The target is a bacterial glyoxalase.

Target sequence: MVSRMAIVALDHVQVSITPGGEDAARRFYGEVLGMPEVPKPATLAGRGGVWFACGAQQLHCGVEDQVAPSRRHPALRTDDLEALRARLTAAGFPIRTDAELPGYRRFYTEDPFGNRLECIEKIEDPEPS

Starting minibinder sequence: DDDLEEVVSRSFGSAEEFVRKLFSLLRSPAAADVASGIRSEAVREVFDEAAGAKSEEELLELARPYPYALFALYERLEYSARKRAEAAGQ

The two are predicted to dock like this:
């Protein structure tokens, strides 16, 4: 009954990028969002795509012929939401709000391929009840 | 302006060079293939605006607010054009 069959953590998430979009992904995820690129395993070298560190986890950009709109998205933690908002706005990306998530500040944006992304910062002093 | 130059400088010698190549690709057969595959309204709006430019100078001005999106569209167009050329060479 012990955890040999249990999920223990989120390991990575994948978003789709269009064919040939690896350098655009590097400019957005690597430079605008500040996520360092990590090498793909040699066994996957021929597949296209590009991978980034995201704290202890990873975000993987996988190639798809088209990127369909969806409410599906990763939520990416930042320690300075307003600085990130300013960077994204200056880079021409949309900032969209949605219903409050208690304990957090957040907004949504899109990457250059049309992927929905949530950017989120934890509030340090939650309301006592 | 500085954001556009920064985004393209590692792949092109200038924003003008980038825009010249993008303008050519938008007038090539690859443009129709890429357009048919765009599903995002935001990406579609940027594509339509860029494809409607009547000159390289007009496209340069349209590119300034969307440097990352237009760079991604360039890569998608270039990939499509390369695949078309490979298929035609068979």
């Amino acid at each position: 009954m012990v955890s040999r069959m249990a999920i223990v953590a989120l390991d990575h998430v994948q978003v789709s990028i269009t064919p040939g979009g690896e350098d655009a992904a590097r400019r957005f995820y690597g430079e605008v969002l500040g996520m360092p690129e990590v090498p793909k395993p040699a066994t996957l070298a021929g597949r296209g795509g590009v991978w980034f560190a995201c704290g202890a986890q990873q975000l993987h950009c996988g190639v798809e012929d088209q990127v369909a709109p969806s409410r599906r998205h990763p939520a990416l933690r930042t320690d300075d939401l307003e600085a990130l908002r300013a960077r994204l706005t200056a880079a021409g990306f949309p900032i969209r709000t949605d219903a409050e998530l208690p304990g957090y500040r957040r907004f949504y944006t899109e990457d250059p391929f049309g992927n929905r992304l949530e950017c989120i910062e934890k509030i340090e002093d939650p309301e006592p009840s | 302006d500085d954001d556009l130059e920064e985004v393209v400088s590692r792949s092109f010698g200038s924003a003008e060079e980038f825009v010249r190549k993008l303008f050519s690709l938008l007038r090539s057969p690859a443009a129709a293939d890429v357009a048919s595959g765009i599903r995002s309204e935001a990406v579609r709006e940027v594509f339509d605006e860029a494809a409607g430019a009547k000159s390289e100078e007009e496209l340069l001005e349209l590119a300034r607010p969307y440097p990352y999106a237009l760079f991604a569209l360039y890569e998608r167009l270039e990939y499509s054009a390369r695949k078309r050329a490979e298929a035609a060479g068979q």

All structures and outcomes here are computed predictions, and none rests on a measurement of binding.

## Variant 1: A72E

Binder A72, in helix 6, rests against target F113. What does A72E do to the starting design, the first parent sequence?

Prediction: The mutation is predicted to be strongly deleterious, and the binder can no longer be placed reliably. Glutamate probably brings too much bulk and charge beside the aromatic ring.

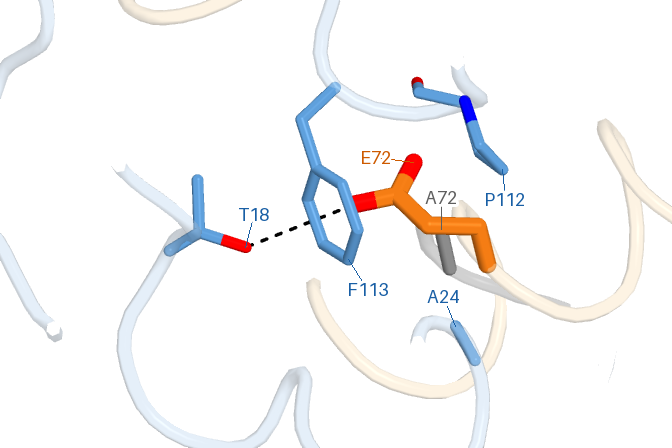
A72E near target A24, P112 and F113, with the old side chain gray, the new one orange and target residues blue. Only one of the repeated predictions is pictured each time, with dashes for its possible hydrogen bonds; a bond that most other predictions lack is treated as absent in the text.

## Variant 2: R10Y

Binder loop residue R10 only grazes target R27. How does R10Y fare?

Prediction: A strongly deleterious effect is predicted, with no dependable binding arrangement. The faint original contact does not explain this, though arginine's charge may suit nearby target E31.

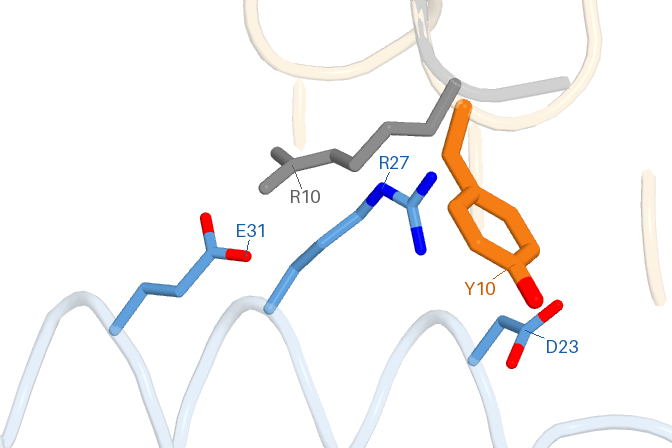
R10Y overlaid on the parent pose, with target D23, R27 and E31.

## Variant 3: F71I

In binder helix 6, F71 lies against target D23, A24 and R27. What follows from F71I?

Prediction: This variant is predicted to be strongly deleterious, and its placement is uncertain. Isoleucine is also hydrophobic, but its short, branched shape probably cannot cover the same surface as a flat ring.

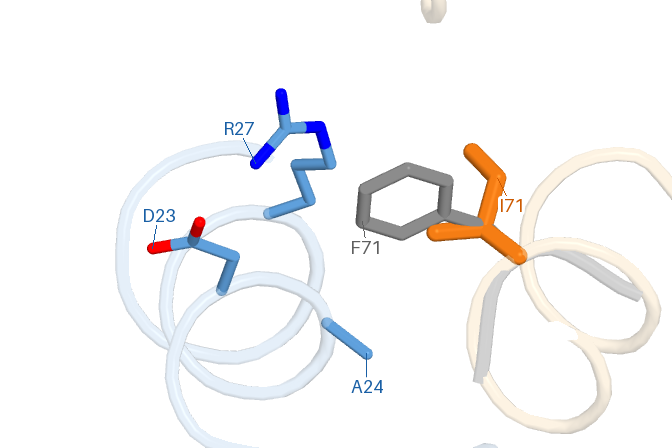
F71I overlaid on the parent pose, with target D23, A24 and R27.

## Variant 4: S40D

Binder loop residue S40 lightly contacts target V67, P69, E110 and G114. What is the effect of S40D?

Prediction: Aspartate is predicted to be strongly deleterious, leaving no trustworthy model of the complex. Repulsion from target E110 is a plausible cause.

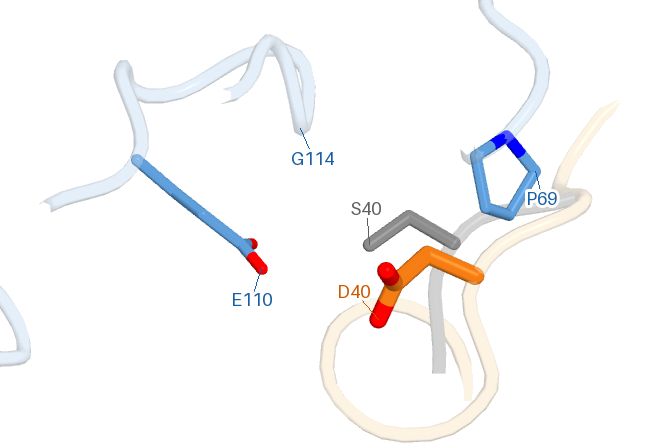
S40D overlaid on the parent pose, with target P69, E110 and G114.

## Variant 5: A72T

A72T puts threonine where the binder's alanine meets target F113. How does it compare with the parent sequence?

Prediction: It is predicted to be strongly deleterious, and the binding mode becomes unclear. Threonine is uncharged, so the problem it shares with glutamate may be size or polarity.

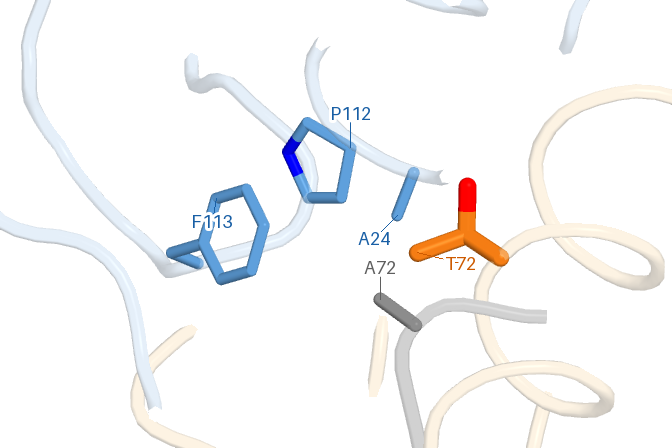
A72T beside target A24, P112 and F113.

## Variant 6: E75D

Binder E75, in helix 6, touches target G20, G21 and the similarly charged D23, and hydrogen-bonds to the backbone of target A24. What does E75D do?

Prediction: The change is predicted to be strongly deleterious, with no reliable docking. Aspartate keeps the charge but is one carbon shorter, so it may fail to reach the target backbone.

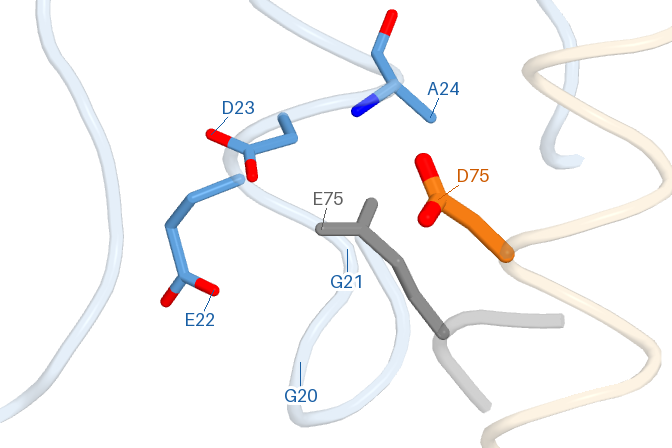
E75D beside target residues G20 through A24.

## Variant 7: G37S

G37, in binder helix 3, makes marginal contact with target Q66. How does G37S fare?

Prediction: Serine is predicted to be beneficial, and G37S joins the parent sequence. S37 just brushes target D65 and Q66, which hardly explains the gain. Replacing a flexible glycine may steady the binder locally.

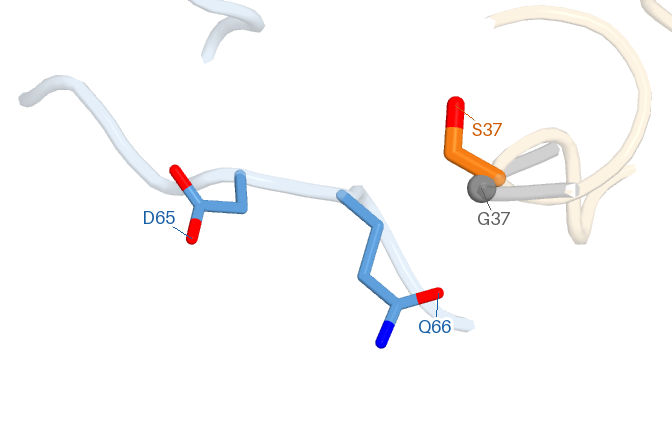
G37S with target D65 and Q66.

## Variant 8: E75K

Binder E75 hydrogen-bonds to the target backbone at A24 while lying near the acidic target D23. What happens when E75K reverses its charge?

Prediction: The reversal is predicted to be strongly deleterious, and the binder's position is unresolved. Lysine cannot accept a backbone hydrogen bond, a loss that probably outweighs any attraction to target D23.

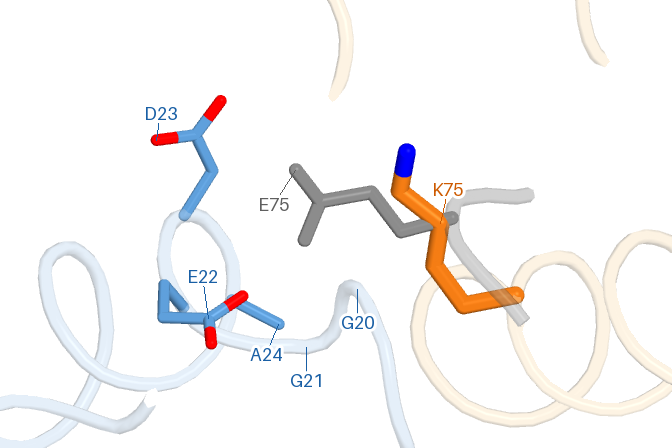
E75K beside target residues G20 through A24.

## Variant 9: E75H

E75H replaces the same binder glutamate, which contacts target G20, G21, D23 and A24. What does histidine do here?

Prediction: Histidine is predicted to be strongly deleterious, again without a well-defined complex. Taken together, the aspartate, lysine and histidine results suggest that the site needs both glutamate's reach and its carboxylate.

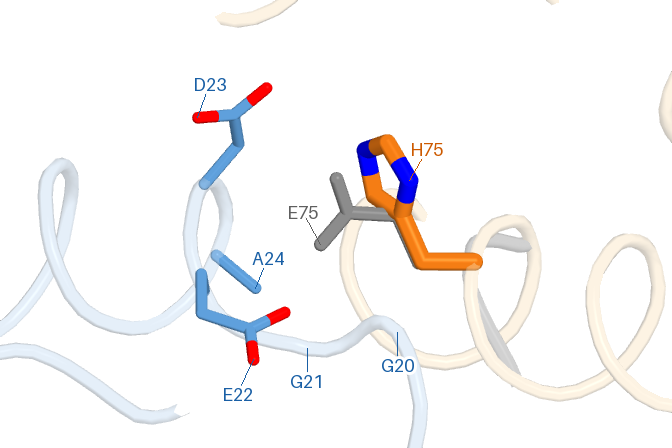
E75H overlaid on the parent pose, with target residues G20 through A24.

## Variant 10: R39E

Binder loop residue R39 hydrogen-bonds to target Q66 and lies along target Q66, A68 and P69. What is the effect of R39E?

Prediction: A strongly deleterious outcome is predicted, and no new contacts can be assigned with confidence. Glutamate probably loses arginine's hold on this loop, and it adds negative charge to an already acidic surface.

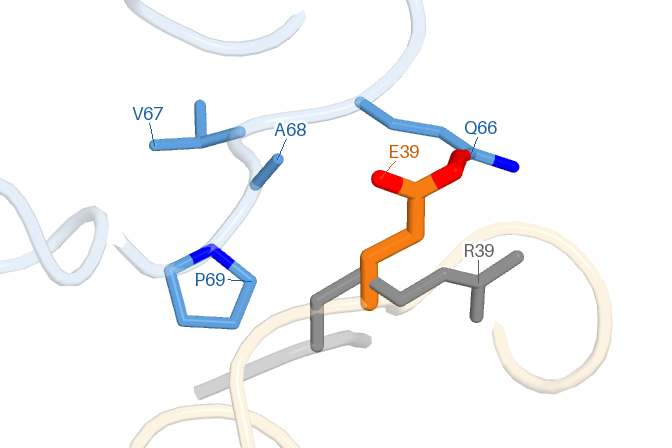
R39E with target Q66, V67, A68 and P69.

## Variant 11: A42W

A42, in binder helix 4, scarcely reaches target E110. How does A42W compare with the parent sequence?

Prediction: The mutation is predicted to be strongly beneficial and is carried forward. W42 settles against target F93, P94, E110 and P112, while binder Y79 loses contact with target G20. The large indole ring probably covers a mostly hydrophobic patch that alanine leaves open.

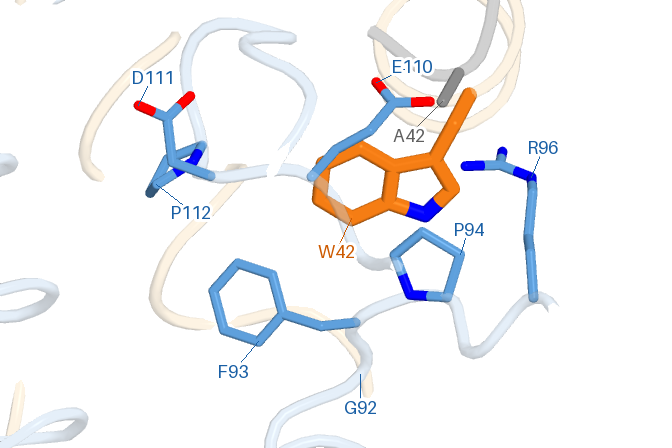
A42W among target residues including F93, P94, E110 and P112.

## Variant 12: P65K

Binder P65, in helix 5, has only glancing contact with target A91 and G92. What follows from P65K?

Prediction: Lysine is predicted to be beneficial, so the parent sequence takes on P65K. Its own contacts stay just as faint. Elsewhere, binder D3 gains a salt bridge and binder Y68 a hydrogen bond, both with target R87. Binder R10 closes against target R27, and binder W42 loses target P112. The benefit may be indirect, with removal of proline letting the backbone adjust.

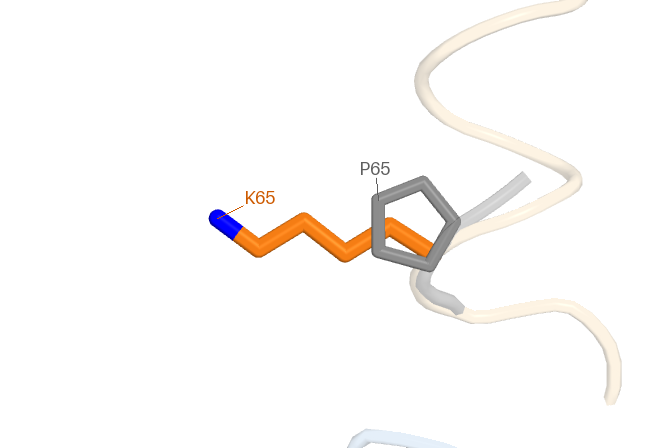
P65K, with no target residue near enough to be drawn.

## Variant 13: D3E

In binder helix 1, D3 forms a salt bridge with target R87. What does D3E do?

Prediction: This variant is predicted to be neutral and is not kept. E3 preserves the salt bridge, suggesting that either acid serves. Binder W42 gains a hydrogen bond to the backbone of target G92 and binder P67 meets target A91, while binder Y68 loses its bond to target R87.

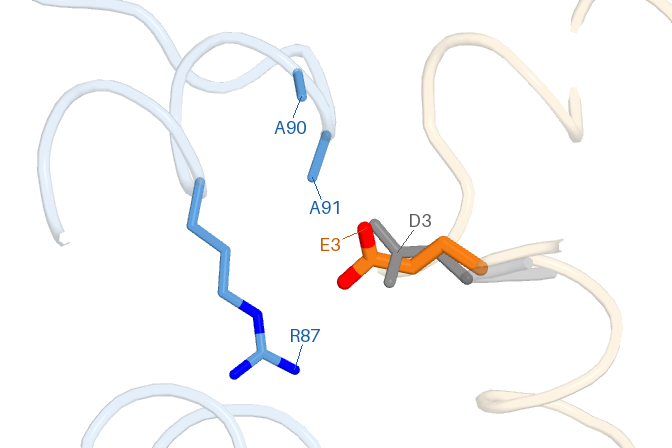
D3E with target R87, A90 and A91.

## Variant 14: R76N

Binder R76, in helix 6, contacts target T18 and hydrogen-bonds to the backbone of target D65. How does R76N fare?

Prediction: The effect is predicted to be neutral, and the parent sequence stands. N76 still touches target T18 and now bonds to the backbone of target P19, so one hydrogen bond may compensate for the other.

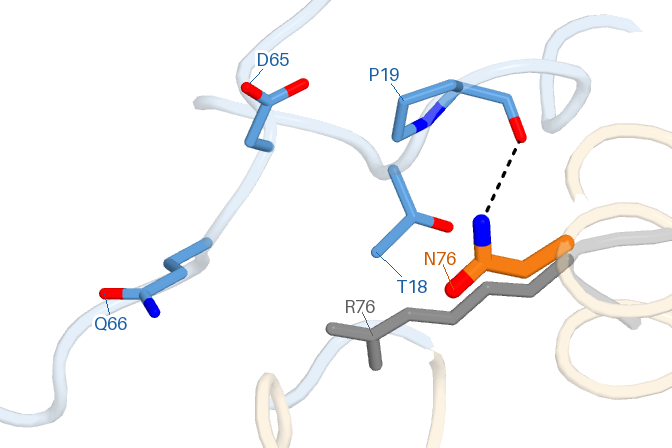
R76N with target T18, P19, D65 and Q66.

## Variant 15: Y79F

Y79, in binder helix 6, leans on target P19. What happens when Y79F removes its hydroxyl?

Prediction: Phenylalanine is predicted to be neutral, and tyrosine stays. F79 keeps the contact with target P19, which suggests that the hydroxyl contributes little.

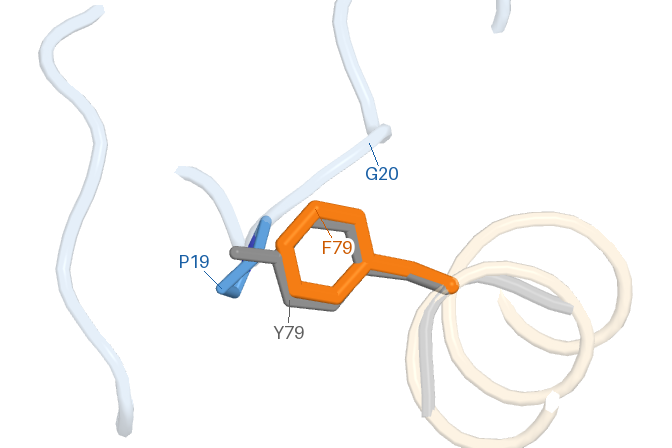
Y79F with target P19 and G20.

## Variant 16: A72L

In the current parent sequence, binder A72 sits against target P112 and F113. What is the effect of A72L?

Prediction: Leucine is predicted to be strongly deleterious. L72 keeps those contacts and adds target A24, and binder W42 regains target P112. However, binder E75 loses its packing against target G20 and D23, as does binder R10 against target R27. Even a nonpolar side chain seems to displace its neighbors, making size the likely common problem for glutamate, threonine and leucine.

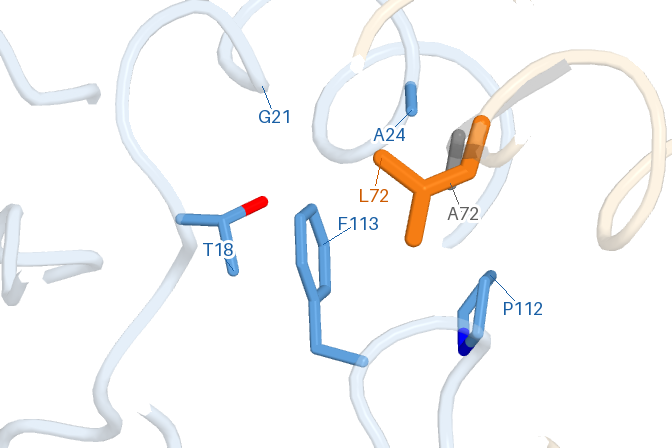
A72L with target T18, G21, A24, P112 and F113.

## The resulting design

The best design combines G37S, A42W and P65K. Together they are predicted to be strongly beneficial relative to the start, and the interface is modelled with confidence.

Final sequence: DDDLEEVVSRSFGSAEEFVRKLFSLLRSPAAADVASSIRSEWVREVFDEAAGAKSEEELLELARKYPYALFALYERLEYSARKRAEAAGQ

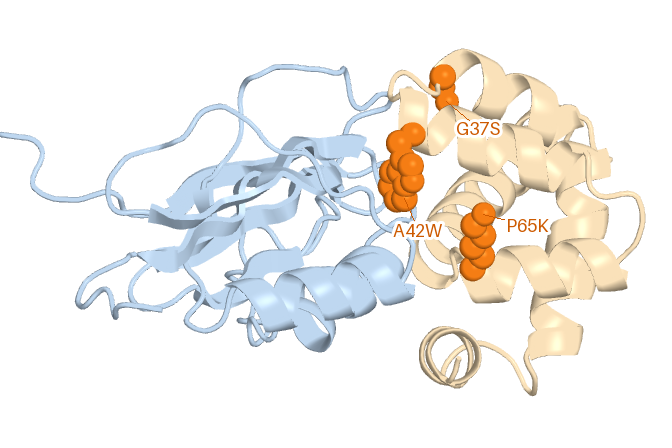
The whole final complex, with the target pale blue, the binder pale orange and the side chains that differ from the start as orange spheres.

## What this target wants

The predictions favor a closely fitted binder helix 6. It has an aromatic ring at 71 against target D23, A24 and R27, a small alanine at 72 against target P112 and F113, and glutamate at 75 reaching the backbone of target A24. Binder Y68 also contacts target R27, V32, A91 and F93, although no variant tests it.

Beyond that helix, the predictions favor binder tryptophan at 42 over target F93 and P94, arginine at 39 along the target Q66 loop, and serine at 40, which hydrogen-bonds to target E110 in the final model. Binder R10 is also favored and forms a salt bridge there with target E31. Serine at binder position 37 and lysine at 65 help, perhaps indirectly.

The binder has more freedom at the edges, where either acid serves at 3, arginine or asparagine at 76, and tyrosine or phenylalanine at 79. The predictions argue against enlarging binder A72, shortening E75 or changing its charge, replacing F71 with isoleucine or R10 with tyrosine, and placing acids at 39 or 40.